An arginine flanked by another arginine and a lysine sits on a loop of toxin HicA from Actinomycetes, the target here. The binder, an antibody Fv, is modelled over this positively charged loop and the neighbouring strands. All structures, and all gains, losses and ties in binding, are computed rather than measured.

Target: MGNEYQKSLKVLFKKLESEQGARIETRRKGWMIYPPDTSRSAVMIHKTPSDRRAWANMLSELRRSGFTV

Starting design: VH: EVQLLESGGGLVQPGGSLRLSCAASGFTFSSFWMSWVRQAPGKGLEWVSSISEDGGDTYYADSVKGRFTISRDNSKNTLYLQMNSLRAEDTAVYYCARTDFGIRSDTFYEVVWGQGTTVTVSS VL: QAVLTQPASLSASPGASASLTCTLRSGIKVGLFSIYWYQQKPGSPPQYLLRYFSDTVKQQGSGVPSRFSGSKDASANAGILLISGLQSEDEADYYCMIEYASSDVFGGGTKLTVL

Numbering runs sequentially along each chain, making the basic trio target Arg27, Arg28 and Lys29. Each variant is made from and compared with the current lead, initially the starting design.

Is it true that light-chain E99D would leave predicted binding unaffected?

Result: No, it drops. In CDR-L3, Glu99 forms a salt bridge with target Arg27 and a hydrogen bond to the Arg28 backbone. The variant cannot be placed reliably, but aspartate, though equally charged, may be too short to reach them.

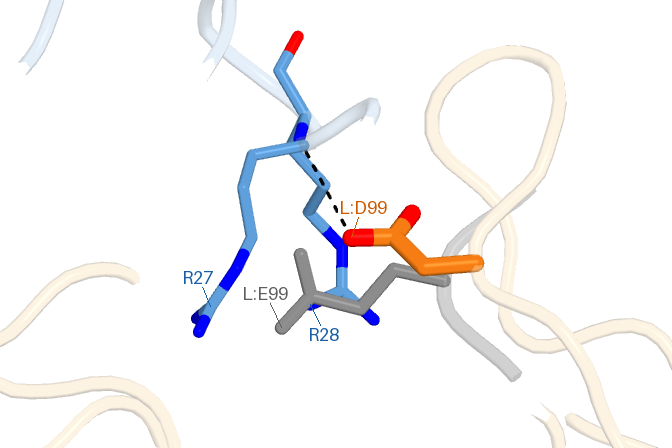
Light-chain E99D, with the old side chain gray, the new one orange, and target Arg27 and Arg28 blue. Each close-up shows one of several predicted models, with close polar atoms joined by dashes; only those that persist from model to model count as bonds in the text.

Is light-chain R51L expected to keep, gain or lose binding?

Result: Likely to lose it. This framework arginine pairs with target Glu25 and hydrogen-bonds to Tyr34, despite lying near the like-charged Arg27. Leucine leaves the pose uncertain; losing those bonds probably outweighs any relief from repulsion.

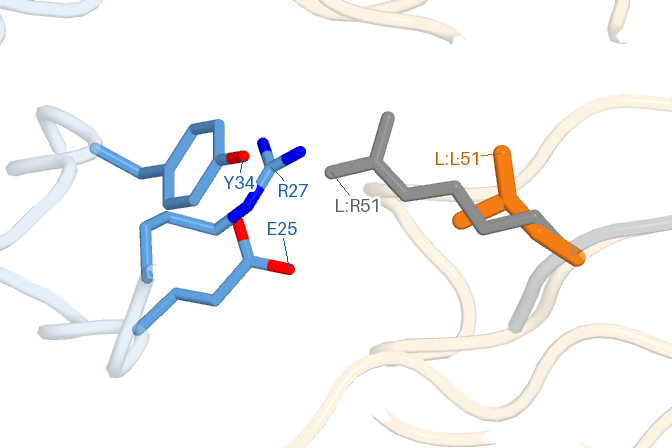
Light-chain R51L, overlaid on the earlier pose, with target Glu25, Arg27 and Tyr34.

Up, down or flat: predicted binding after light-chain V57M?

Result: Down. Val57 in CDR-L2 rests against target Tyr34. The longer, more flexible methionine may fit that ring less neatly, though there is no dependable pose to confirm it.

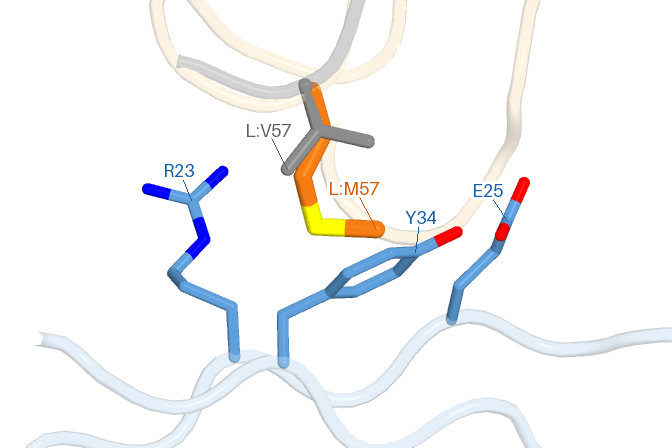
Light-chain V57M, overlaid on the earlier pose, with target Arg23, Glu25 and Tyr34.

Is light-chain D104G a help, a hindrance or neither for modelled binding?

Result: A hindrance. Asp104 in CDR-L3 makes a salt bridge with target Arg28. The variant's placement is unsettled, but glycine offers no charge and may also loosen the loop.

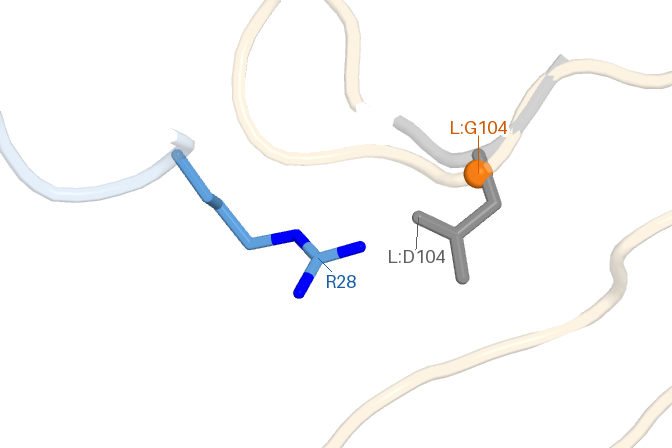
Light-chain D104G, overlaid on the earlier pose, with target Arg28.

Does light-chain S34K favour or disfavour predicted binding?

Result: Disfavours it. Ser34 in CDR-L1 hydrogen-bonds to target Glu25. Lysine could in principle pair with that acid, yet no reliable pose emerges, perhaps because it is too bulky.

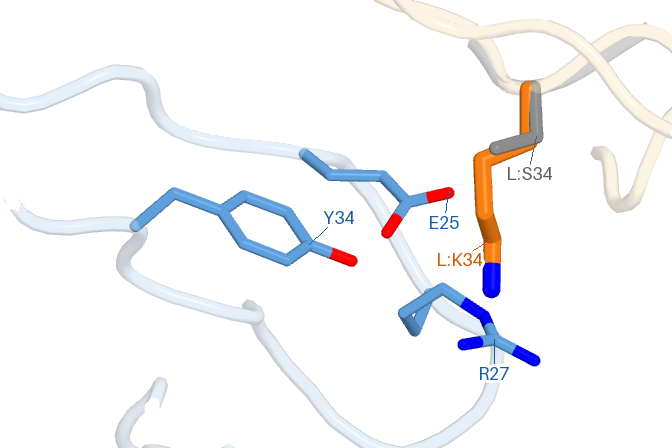
Light-chain S34K, overlaid on the earlier pose, with target Glu25, Arg27 and Tyr34.

What verdict would you give light-chain S34N?

Result: Unfavourable; computed binding goes down. Asparagine might preserve the hydrogen bond to target Glu25, but this complex is also uncertain. Together, the lysine and asparagine variants suggest that serine's small size matters.

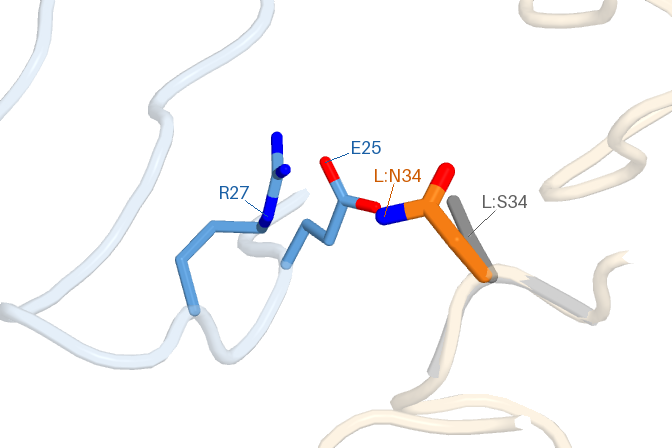
Light-chain S34N, overlaid on the earlier pose, with target Glu25 and Arg27.

Would heavy-chain I103S leave predicted binding unaffected?

Result: No, it rises greatly, and this variant becomes the current lead. Neither residue at this CDR-H3 position touches the target consistently, and heavy-chain Phe108 loses its packing against target Tyr34, so the contacts do not explain the gain. A small polar residue may simply suit the loop better.

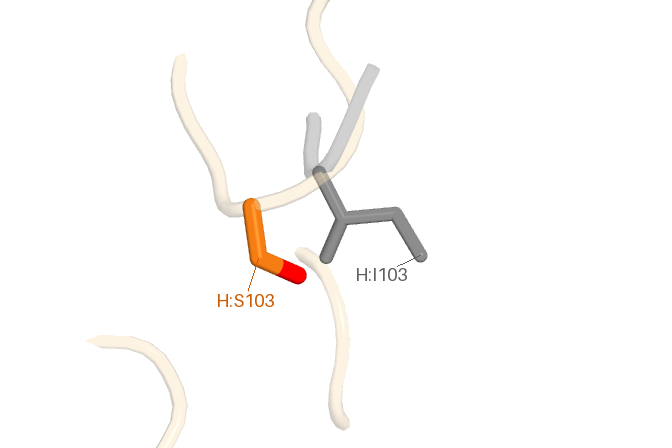
Heavy-chain I103S, with no target residue close enough to draw.

Should we expect heavy-chain D106R to keep, gain or lose binding?

Result: Likely to lose it. Asp106 in CDR-H3 has no steady partner, whereas arginine reaches target Tyr34. However, heavy-chain Phe101 leaves target Arg27 and Met44, and light-chain Tyr36 loses its hydrogen bond to target Arg27. The new contact apparently fails to repay these losses.

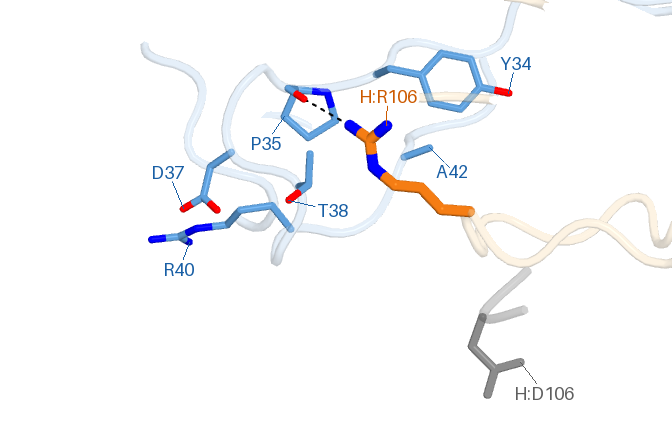
Heavy-chain D106R, with the old binder overlaid on the new pose, near target Tyr34, Asp37, Arg40 and Ala42.

Up, down or flat: modelled binding after light-chain E99W?

Result: Sharply down. Tryptophan cannot reproduce glutamate's salt bridge to target Arg27, and the variant has no trustworthy pose. Taken with E99D, this suggests that both charge and length matter here.

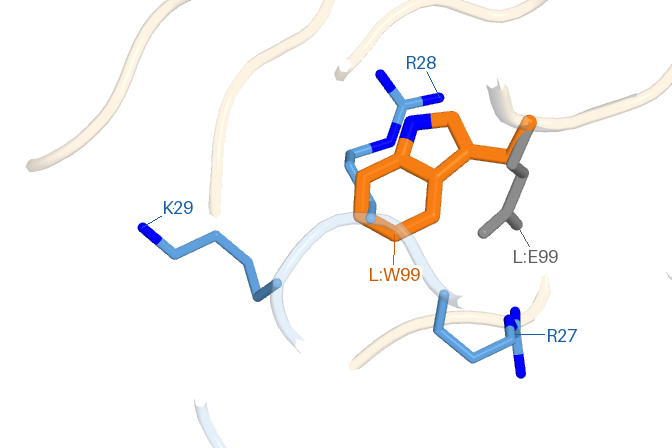
Light-chain E99W, overlaid on the earlier pose, with target Arg27, Arg28 and Lys29.

Would you call heavy-chain F108W a help, a hindrance or neither?

Result: A hindrance to predicted binding. Either ring only grazes target Tyr34. As with D106R, heavy-chain Phe101 parts from target Arg27 and Met44, and light-chain Tyr36 from target Arg27, so the larger ring may disturb CDR-H3.

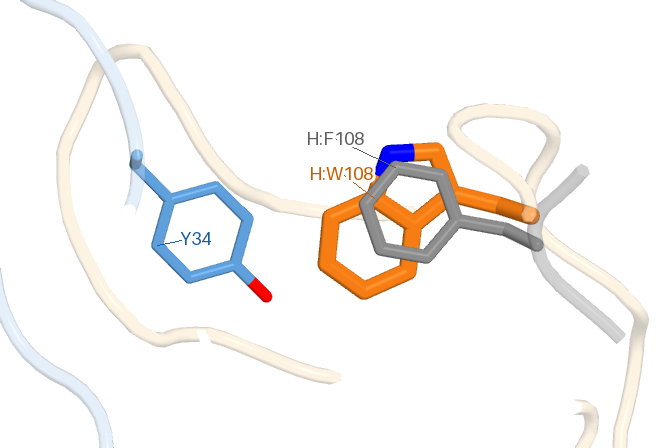
Heavy-chain F108W beside target Tyr34.

Does heavy-chain D100I favour or disfavour computed binding?

Result: Strongly disfavours it. Asp100 in CDR-H3 forms a salt bridge with target Arg27, while isoleucine makes no lasting contact. Light-chain Tyr36 and Glu99 also lose their bonds to that arginine, and heavy-chain Phe101 leaves target Met44. The aspartate probably positions the arginine for its other partners.

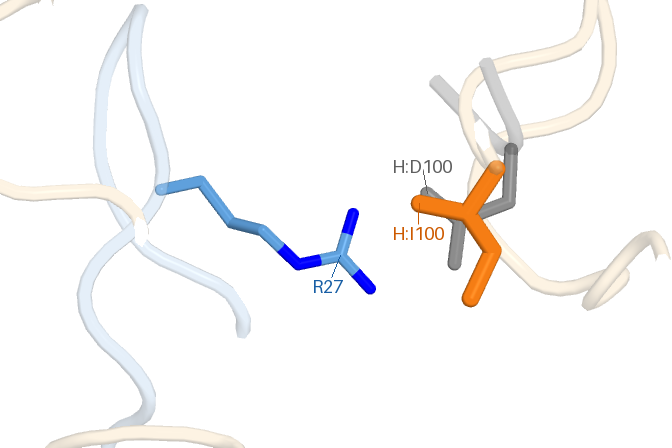
Heavy-chain D100I beside target Arg27.

What is your verdict on light-chain F53Y?

Result: Very unfavourable; predicted binding falls steeply. Phe53 in CDR-L2 lies against target Glu25 and Tyr34. Tyrosine's added hydroxyl may be crowded or buried without a partner, though the variant's pose is too uncertain to tell.

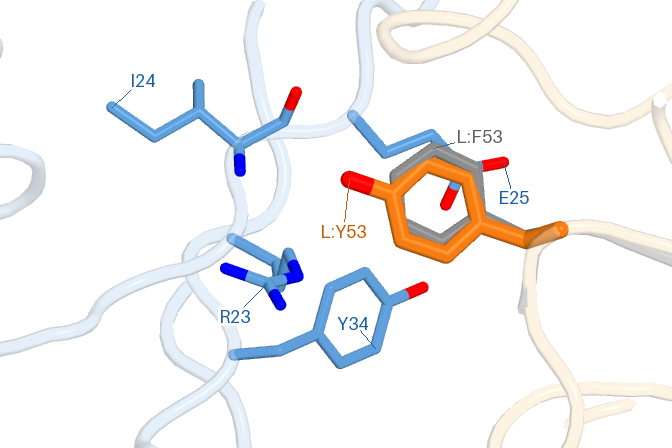
Light-chain F53Y with target Arg23, Ile24, Glu25 and Tyr34.

Is it true that light-chain L32Y would leave modelled binding unchanged?

Result: No, it rises, and this variant is now the current lead. Leu32 in CDR-L1 bonds to target Thr26 backbone to backbone. Tyrosine keeps that link, adds further backbone hydrogen bonding to Thr26, settles against target Ile24 and Glu17, and hydrogen-bonds to the latter. A ring with a polar tip seems well matched to this partly greasy, partly acidic patch.

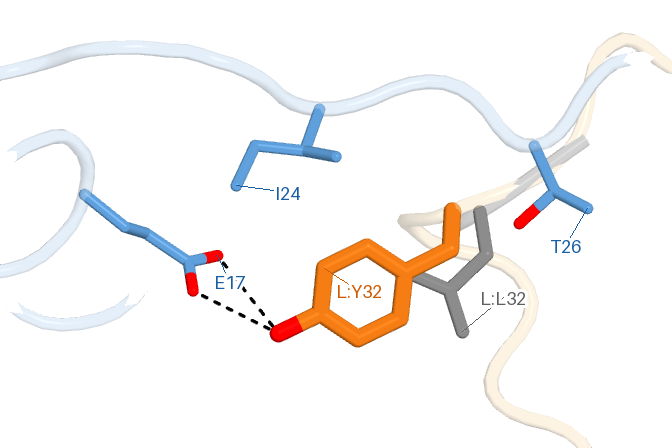
Light-chain L32Y with target Glu17, Ile24 and Thr26.

Is light-chain G31S expected to keep, gain or lose binding?

Result: Likely to keep it. Glycine and serine alike only brush target Ile24, so this small addition to CDR-L1 appears to matter little. The current lead retains glycine.

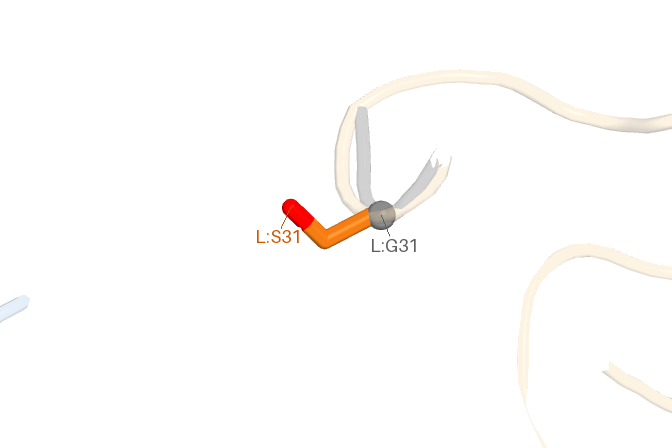
Light-chain G31S, with no target residue near enough to show.

Up, down or flat: predicted binding after light-chain Y32K?

Result: Down. Lysine preserves the backbone bonds to target Thr26 but gives up the contacts with Glu17 and Ile24. This points to tyrosine's side chain as the source of its advantage.

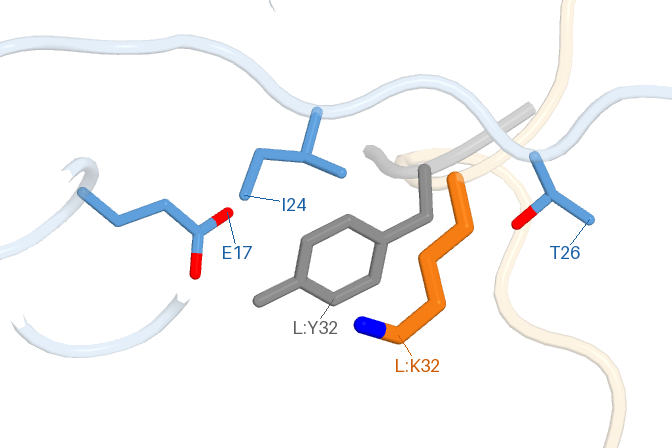
Light-chain Y32K with target Glu17, Ile24 and Thr26.

Is heavy-chain W33E a help, a hindrance or neither for computed binding?

Result: A help, and the replacement joins the current lead. Trp33 in CDR-H1 leans on target Arg28 and Lys29; glutamate lies along Arg28 and forms a salt bridge with it. That arginine gains hydrogen bonds from heavy-chain Ser50 and the light-chain Ser102 backbone, plus packing from heavy-chain Tyr59, while losing its packing and salt bridge with light-chain Glu99. The smaller, acidic residue seems to let it settle into a better pocket.

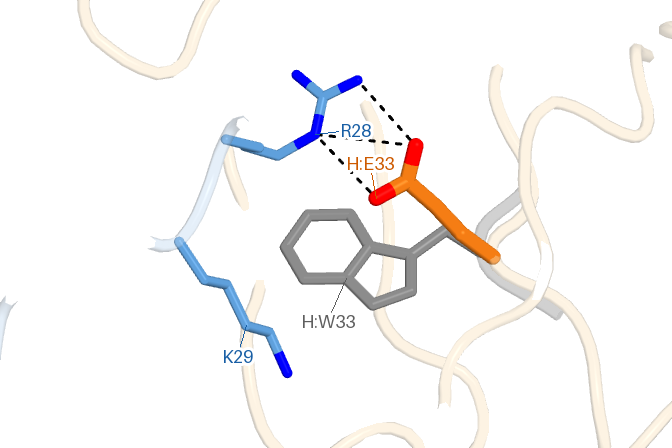
Heavy-chain W33E with target Arg28 and Lys29.

Does heavy-chain D57G favour or disfavour predicted binding?

Result: Disfavours it. Asp57 in CDR-H2 sits against target Lys29 and pairs with its charge. Glycine holds no steady contact, which probably accounts for the drop.

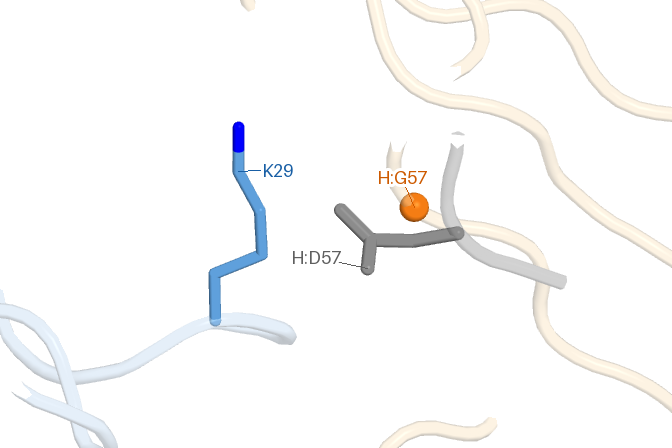
Heavy-chain D57G beside target Lys29.

What verdict would you give light-chain V57S?

Result: Very unfavourable; modelled binding drops markedly. Serine still touches target Tyr34, and light-chain Arg51 is no longer close to the like-charged target Arg27, so the contacts do not readily explain the loss. With V57M, it suggests a need for a side chain both compact and nonpolar.

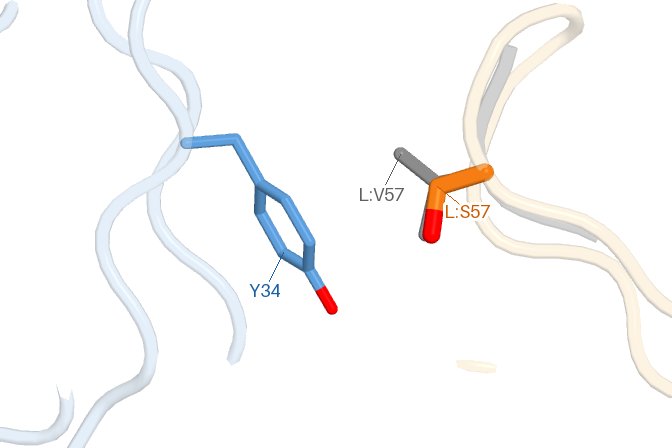
Light-chain V57S beside target Tyr34.

The best design of the series carries heavy-chain W33E+I103S and light-chain L32Y. It is predicted to bind far better than the starting design, and its interface is modelled with confidence.

Final design: VH: EVQLLESGGGLVQPGGSLRLSCAASGFTFSSFEMSWVRQAPGKGLEWVSSISEDGGDTYYADSVKGRFTISRDNSKNTLYLQMNSLRAEDTAVYYCARTDFGSRSDTFYEVVWGQGTTVTVSS VL: QAVLTQPASLSASPGASASLTCTLRSGIKVGYFSIYWYQQKPGSPPQYLLRYFSDTVKQQGSGVPSRFSGSKDASANAGILLISGLQSEDEADYYCMIEYASSDVFGGGTKLTVL

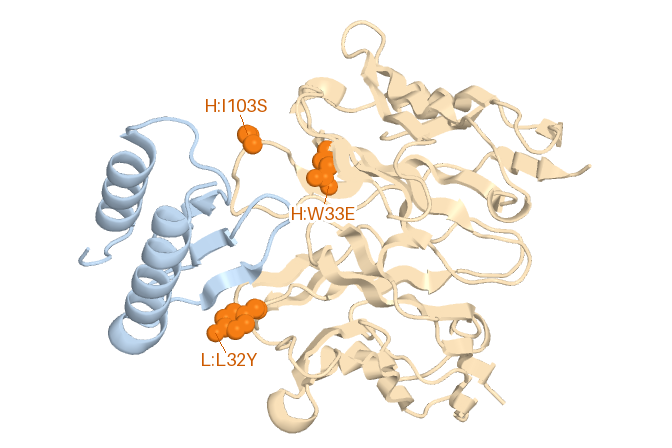
The final complex, with the target pale blue, the binder pale orange and side chains that differ from the start as orange spheres.

Against the target's basic loop, the predictions favour acidic side chains: heavy-chain Glu33 and light-chain Asp104 for Arg28, heavy-chain Asp57 for Lys29, and light-chain Glu99 for the Arg28 backbone. They also favour keeping heavy-chain Asp100, although its earlier salt bridge with target Arg27 is not among the final contacts.

Along the strands, they favour a close fit from the light chain: Tyr32 spanning target Ile24 and the nearby helical Glu17, small Ser34 and positive Arg51 at target Glu25, and nonpolar Phe53 and Val57 against target Tyr34. In CDR-H3, serine is much preferred to isoleucine at position 103, even without a steady contact.

The predictions argue against removing or shortening the acids facing the basic loop, enlarging light-chain Ser34 or Val57, adding polarity at light-chain Phe53 or Val57, and adding bulk at heavy-chain Asp106 or Phe108.